# Fitting a nanobody to the loops of rubredoxin

How does a binder grip a surface made mostly of loops, where charged side chains, exposed backbone and nonpolar rings lie side by side? Polar groups that lose their water need new partners, while the rings need something shaped to fit them. This site on a bacterial rubredoxin poses that problem to a nanobody.

Target sequence: MSSAYASASPAAVASEPARWRCPECGWSYDEAQGDRDEGFAPNTRLESFPDDWSCPDCGVRDKRDFERDPEAHTACISNE

Starting nanobody: EVQLVESGGGLVQAGGSLRLSCVASGISFDMYTGAWYRQPPGNERDWVATIRRIGLEYADSVKGRFTVSRDNAKNTLYLQMNSLEPEDTATYYCWDSDYEIWGQGTLVTVSS

Modelled complex:
Amino acid sequence: MSSAYASASPAAVASEPARWRCPECGWSYDEAQGDRDEGFAPNTRLESFPDDWSCPDCGVRDKRDFERDPEAHTACISNE
Amino acid sequence: EVQLVESGGGLVQAGGSLRLSCVASGISFDMYTGAWYRQPPGNERDWVATIRRIGLEYADSVKGRFTVSRDNAKNTLYLQMNSLEPEDTATYYCWDSDYEIWGQGTLVTVSS
Repeated sequence: MSSAYASASPAAVASEPARWRCPECGWSYDEAQGDRDEGFAPNTRLESFPDDWSCPDCGVRDKRDFERDPEAHTACISNE
Repeated sequence: EVQLVESGGGLVQAGGSLRLSCVASGISFDMYTGAWYRQPPGNERDWVATIRRIGLEYADSVKGRFTVSRDNAKNTLYLQMNSLEPEDTATYYCWDSDYEIWGQGTLVTVSS
């Protein structure tokens, strides 16, 4: 008989900004930075986008299709 | 200096309407991409609506009830809020994408 601990703290997980990537074209959205061309301030959540929103680069995928990016860019890409 | 000043907040009953204004100084609104955000008491600041040079976007929770518009001659961004619900209670902020600045906010309280 398992405890109910597994259902604790869904809000804490949802509060961390994430980086997302369009699986079709690779356009990425970093919640911590927002997107000034699209008019989204820093810390705007992808999940808050409207259900009819689609990737601004390709127009093919909606927010539910976006994949969480494990932040591979943190591997010092400023140098080769 | 570059400033955004919100106004038009207040106390209103559920089902009522308010129009918020955001007056800009030191910026050219004819190039403006701007947004409205709101922060309910004790919560994160949530996106509400964005107006670009071409196109508008609304959060699903306000779609059909809120309308964003712009008057470039007055350097003013508007948020018309209709059919207000108690869940709309928040401090409302405008944001400018070019200078990445916020206004000071205007409080909207919706009572039932």

Every gain, loss or lack of change described here is a computational estimate, and the structures too are modelled rather than measured. Numbering is sequential along each chain and follows no antibody scheme.

At the start, the binder's Tyr37, Trp47, Thr50 and Trp95 meet the target loop from Gly39 to Thr44, while its CDR3 loop reaches target Arg36. Each candidate makes substitutions in the working design, the best binder so far, and is compared with it.

## 1. p.Thr33Val and p.Ile54Leu

Q: What comes of pairing p.Thr33Val in CDR1 with p.Ile54Leu in CDR2?

A: Predicted binding is improved, and both enter the working design. Val33 replaces a hydroxyl with a methyl and still only grazes target Arg36 and Gly39, now also Asp37. Neither residue at position 54 has a steady contact, though binder Glu100 newly rests against Arg36. These small shifts do not single out either substitution.

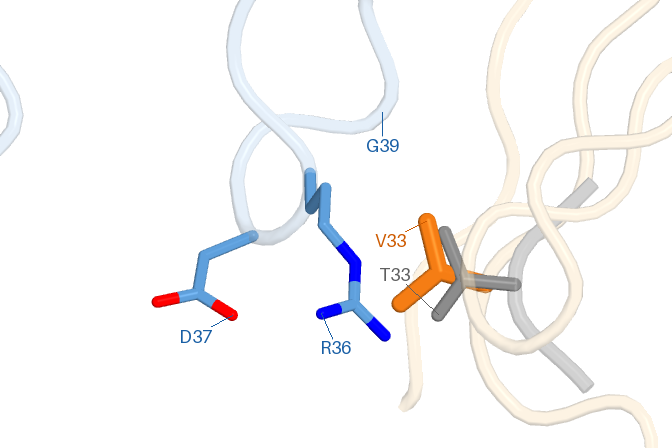
The p.Thr33Val site, with the old side chain gray, the new one orange, and target Arg36, Asp37 and Gly39 blue. Only one of the repeated predictions is pictured each time, with dashes for its possible hydrogen bonds; the discussion ignores those that don't recur across predictions.

## 2. p.Glu57Leu

Q: How does p.Glu57Leu, trading a CDR2 acid for a hydrocarbon, fare?

A: It ranks better and is carried forward. Glu57 sits near another negative charge, target Asp52, whereas Leu57 nestles against target Phe40 and Trp53. Relieving repulsion and covering aromatic surface probably both help. Binder Leu54 also reaches target Pro56, while some contacts go, including the salt bridge from binder Glu44 to target Arg45.

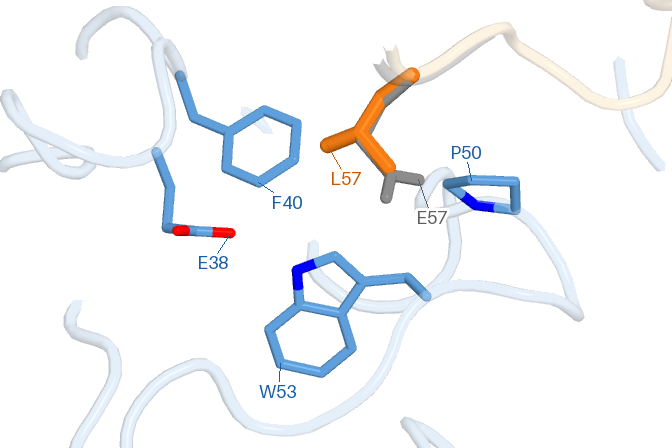
The p.Glu57Leu site with target Glu38, Phe40, Pro50 and Trp53, the old binder overlaid on the new pose.

## 3. p.Thr50Glu

Q: What happens when p.Thr50Glu adds a charge to CDR2?

A: Predicted binding is sharply reduced, so Thr50 stays. Threonine hydrogen-bonds to the backbone of target Gly39, while glutamate lies against that glycine without the bond. Binder Leu57 also loses target Phe40, and binder Trp95 loses target Pro42, suggesting that the longer, charged chain disturbs the surrounding fit.

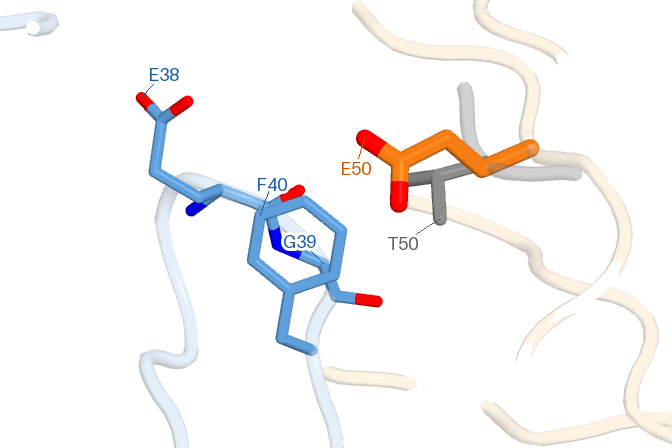
The p.Thr50Glu site beside target Glu38, Gly39 and Phe40.

## 4. p.Leu57Thr

Q: What does the smaller, more polar side chain of p.Leu57Thr do?

A: The candidate ranks worse and is dropped. Thr57 touches target Pro50 in place of Phe40 and Trp53, and is probably too short to cover the rings as leucine does.

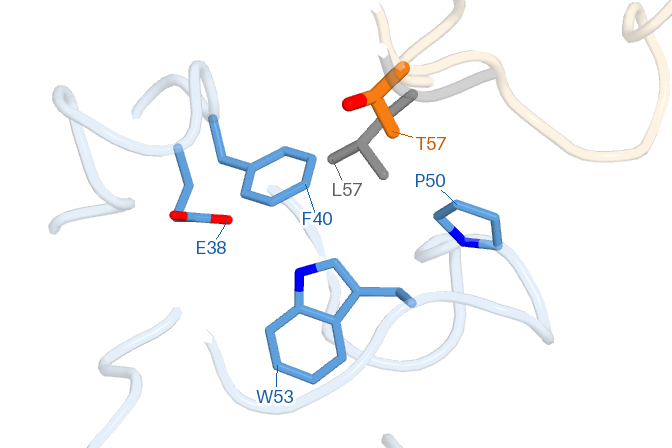
The p.Leu57Thr site among target Glu38, Phe40, Pro50 and Trp53.

## 5. p.Leu57Tyr and p.Asp98Asn

Q: How do p.Leu57Tyr in CDR2 and p.Asp98Asn in CDR3 perform together?

A: The pair is predicted to bind worse, and neither is kept. Tyr57 retains target Trp53 but exchanges Phe40 for Pro50. Neutral Asn98 gives up the salt bridge to target Arg36, hydrogen-bonding to it through the binder's backbone instead. Binder Asp60 also lets go of target Pro50 and Asp51. Either substitution could be responsible.

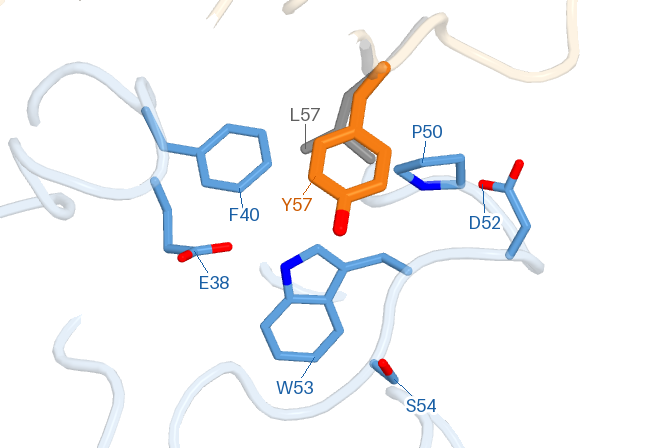
The p.Leu57Tyr site with target residues including Phe40, Pro50 and Trp53.

## 6. p.Ser97Arg

Q: What is the effect of p.Ser97Arg in CDR3?

A: It ranks far worse, leaving Ser97 in place. Both side chains lie against target Arg36, and Arg97 adds a hydrogen bond through its own backbone. However, it also brings positive charges together, which likely outweighs that gain.

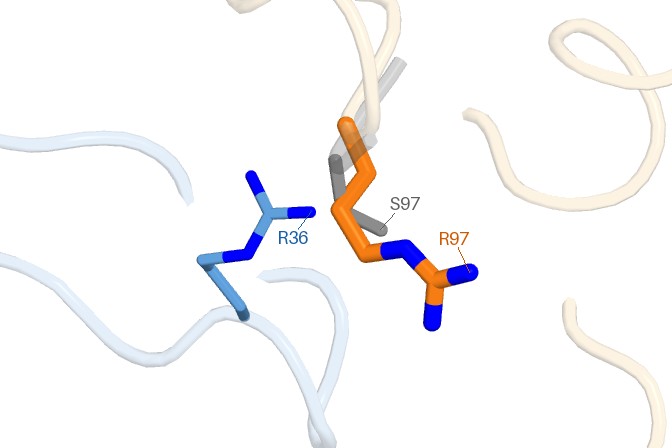
The p.Ser97Arg site next to target Arg36.

## 7. p.Ala35Tyr and p.Thr50Asn

Q: What follows from p.Ala35Tyr in CDR1 plus p.Thr50Asn in CDR2?

A: Predicted binding is greatly reduced, and both are discarded. In the working design, Ala35 brushes target Gly39 and Thr50 bonds to its backbone. The candidate cannot be placed reliably on the target, so crowding near the glycine is only a guess, and the two effects cannot be separated.

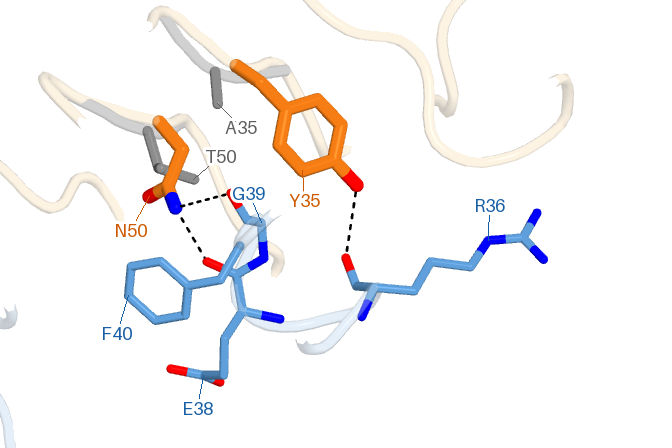
The p.Thr50Asn and p.Ala35Tyr sites with target Arg36, Glu38, Gly39 and Phe40.

## 8. p.Thr50Tyr

Q: How does an aromatic ring, introduced by p.Thr50Tyr, compare with threonine?

A: It ranks much worse and is set aside. No trustworthy pose emerges, so its contacts are unknown. A plausible reading is that the ring cannot fit where threonine meets the backbone of target Gly39.

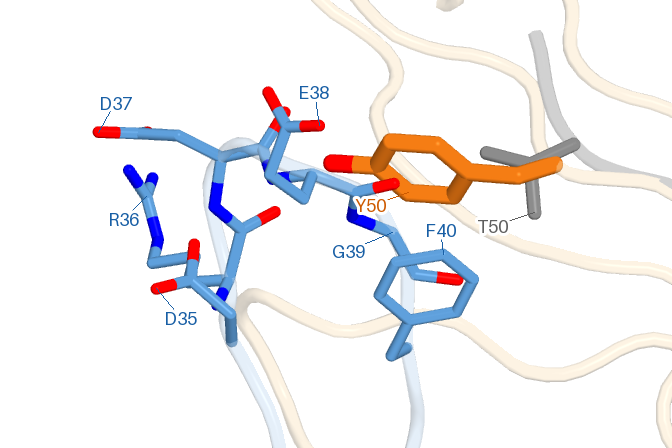
The p.Thr50Tyr variant laid onto the earlier design's pose, with target Asp35 through Phe40.

## 9. p.Tyr32Phe

Q: What happens when p.Tyr32Phe removes a CDR1 hydroxyl?

A: Predicted binding is essentially unchanged, and Tyr32 stays. Neither ring holds a steady target contact here. Binder Leu54 leaves target Pro56 while binder Glu44 regains target Arg45, so these contacts may be minor or may offset each other.

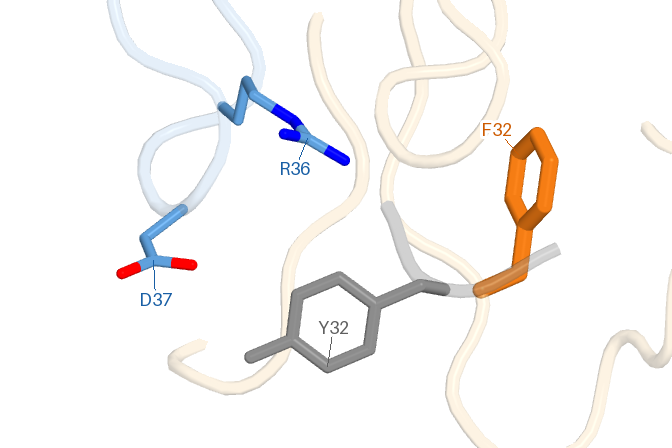
The p.Tyr32Phe site with target Arg36 and Asp37.

## 10. p.Trp95Asp

Q: Where does p.Trp95Asp in CDR3 leave the design?

A: It is predicted to bind far worse, so Trp95 remains. The broad indole spans target Gly39, Phe40, Ala41 and Pro42. A small acid presumably cannot replace that surface, although the candidate's placement is too uncertain to show what it touches.

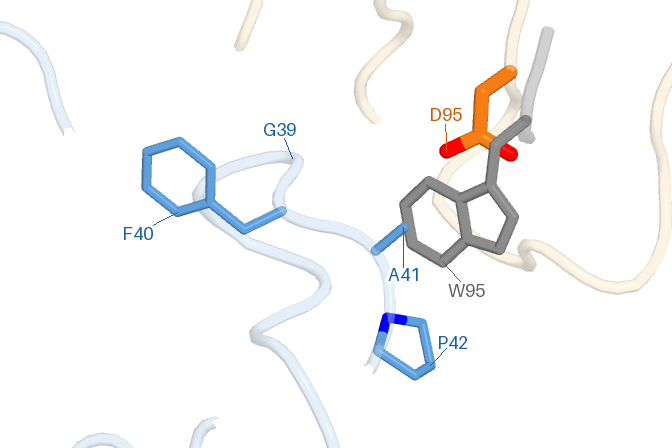
The p.Trp95Asp site with target Gly39, Phe40, Ala41 and Pro42.

## 11. p.Thr50Leu

Q: What about the nonpolar substitution p.Thr50Leu?

A: Predicted binding is strongly reduced, and the working design stands. Leu50 contacts target Gly39 and Phe40 but has no hydroxyl for threonine's bond to the Gly39 backbone. Binder Leu57 also loses Phe40. New hydrogen bonds from binder Tyr37 and Trp47 to the target backbone apparently fail to compensate.

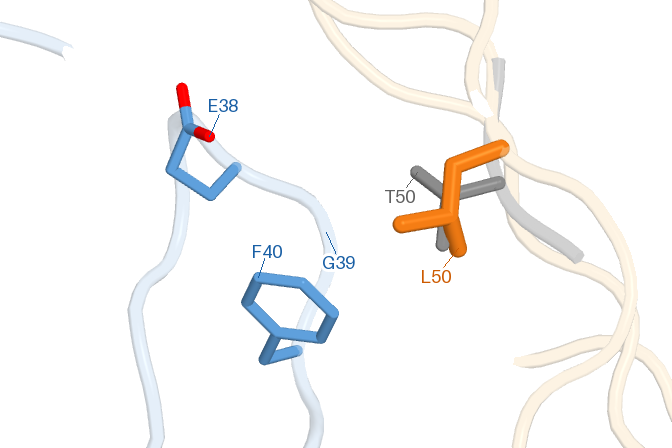
The p.Thr50Leu site beside target Glu38, Gly39 and Phe40.

## 12. p.Arg52Met and p.Tyr58His

Q: How does the CDR2 pair p.Arg52Met and p.Tyr58His rank?

A: Far worse, and neither is retained. Met52 still lies against target Glu38 but cannot form arginine's salt bridge with it. Position 58 only skims target Pro50, before and after. The lost charge pair is the clearer suspect, but His58 may contribute.

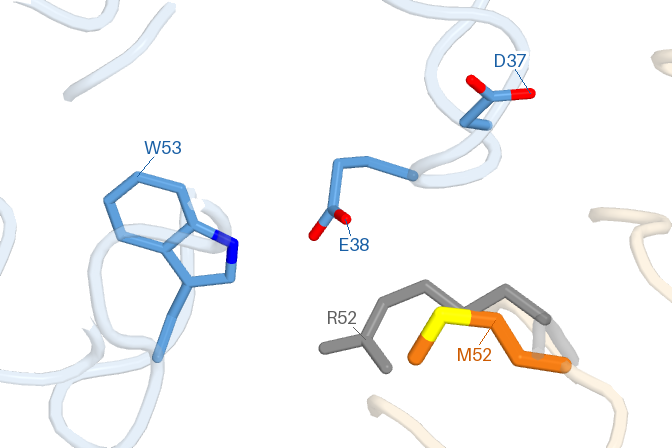
The p.Arg52Met site with target Asp37, Glu38 and Trp53.

## 13. p.Arg52Ser

Q: What does p.Arg52Ser do on its own?

A: Predicted binding is reduced, so Arg52 stays. Serine loses both the packing and the salt bridge with target Glu38, and makes only a glancing contact with Asp37. This supports a role for a long, positive side chain here.

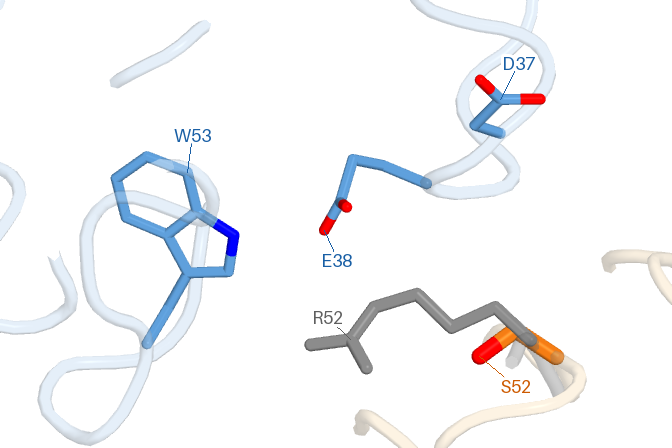
The p.Arg52Ser site with target Asp37, Glu38 and Trp53.

## 14. p.Leu57Asn

Q: How does p.Leu57Asn, with an amide of about leucine's size, compare?

A: It ranks far worse and is dropped. Asn57 loses target Phe40 and scarcely reaches Trp53, suggesting that this patch needs nonpolar character as well as suitable size.

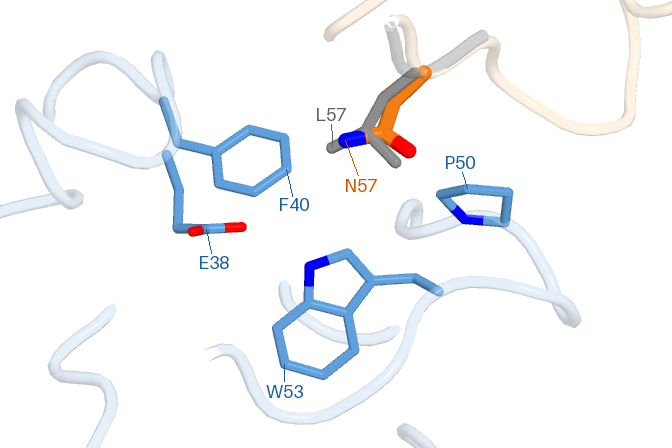
The p.Leu57Asn site among target Glu38, Phe40, Pro50 and Trp53.

## 15. p.Leu57Arg

Q: What comes of the positive charge in p.Leu57Arg?

A: The candidate is predicted to bind much worse, and Leu57 remains. Arg57 keeps target Trp53, forms a salt bridge with target Glu38 and hydrogen-bonds to its backbone. Yet like every other alternative to leucine tried here, it misses Phe40. The polar gains may not repay that loss and the cost of taking water from a charge.

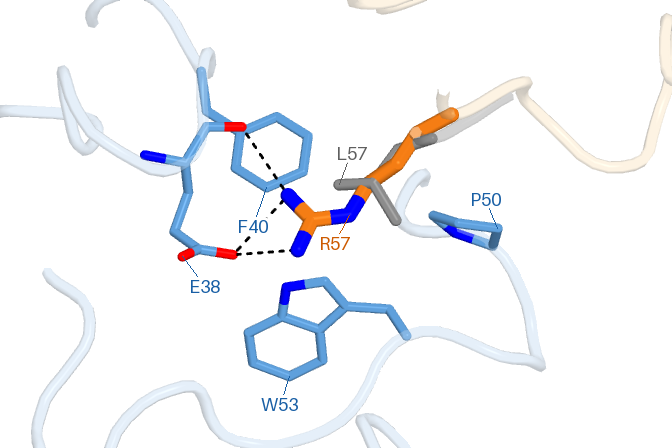
The p.Leu57Arg site among target Glu38, Phe40, Pro50 and Trp53.

## 16. p.Glu100Tyr

Q: What is the effect of p.Glu100Tyr in CDR3?

A: Predicted binding is improved, and the substitution is kept. Glu100 pairs with target Arg36 in the starting model but has no steady contact in the working design. Tyr100 lies against target Arg36 and Pro42 and hydrogen-bonds to the Arg36 backbone. A ring tipped with a hydroxyl seems to suit this mixed surface.

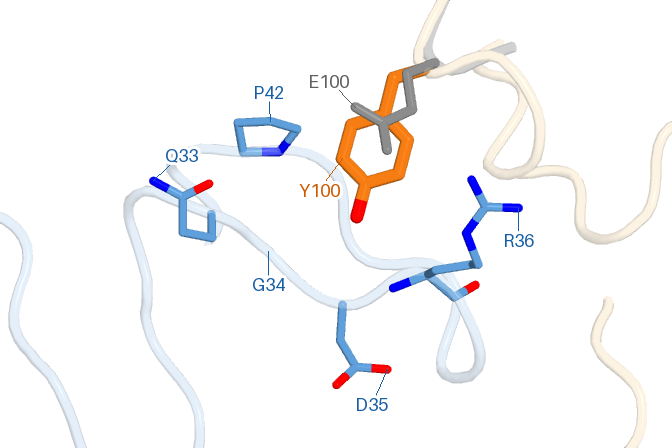
The p.Glu100Tyr site with target Gln33, Gly34, Asp35, Arg36 and Pro42.

## The resulting design

The best design overall combines p.Thr33Val, p.Ile54Leu, p.Glu57Leu and p.Glu100Tyr. It ranks far better than the start, and its interface is confidently predicted. In this model, binder Tyr32 also engages target Arg36 and Asp37.

Final sequence: EVQLVESGGGLVQAGGSLRLSCVASGISFDMYVGAWYRQPPGNERDWVATIRRLGLLYADSVKGRFTVSRDNAKNTLYLQMNSLEPEDTATYYCWDSDYYIWGQGTLVTVSS

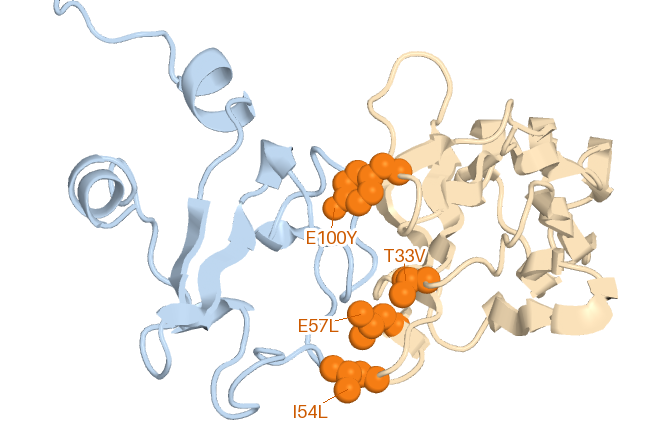
The final complex, with the target pale blue, the binder pale orange and the side chains that differ from the start as orange spheres.

## What this target wants

Around target Gly39 to Pro42, the predictions favor a broad aromatic side chain at binder position 95 and a small hydrogen-bonding threonine at 50. Framework residues Tyr37, Trp47 and Trp102 also meet this loop, though no candidate tests them.

They also favor a nonpolar leucine at binder position 57 against target Phe40 and Trp53, a positive arginine at 52 for target Glu38, and a tyrosine at 100 against target Arg36 and Pro42.

They argue against larger side chains at binder position 50, polar or charged ones at 57, a small acid at 95, and a positive charge at 97 beside target Arg36. Added hydrogen bonds or salt bridges appear to be a poor trade when they disturb the fit around target Gly39 and Phe40.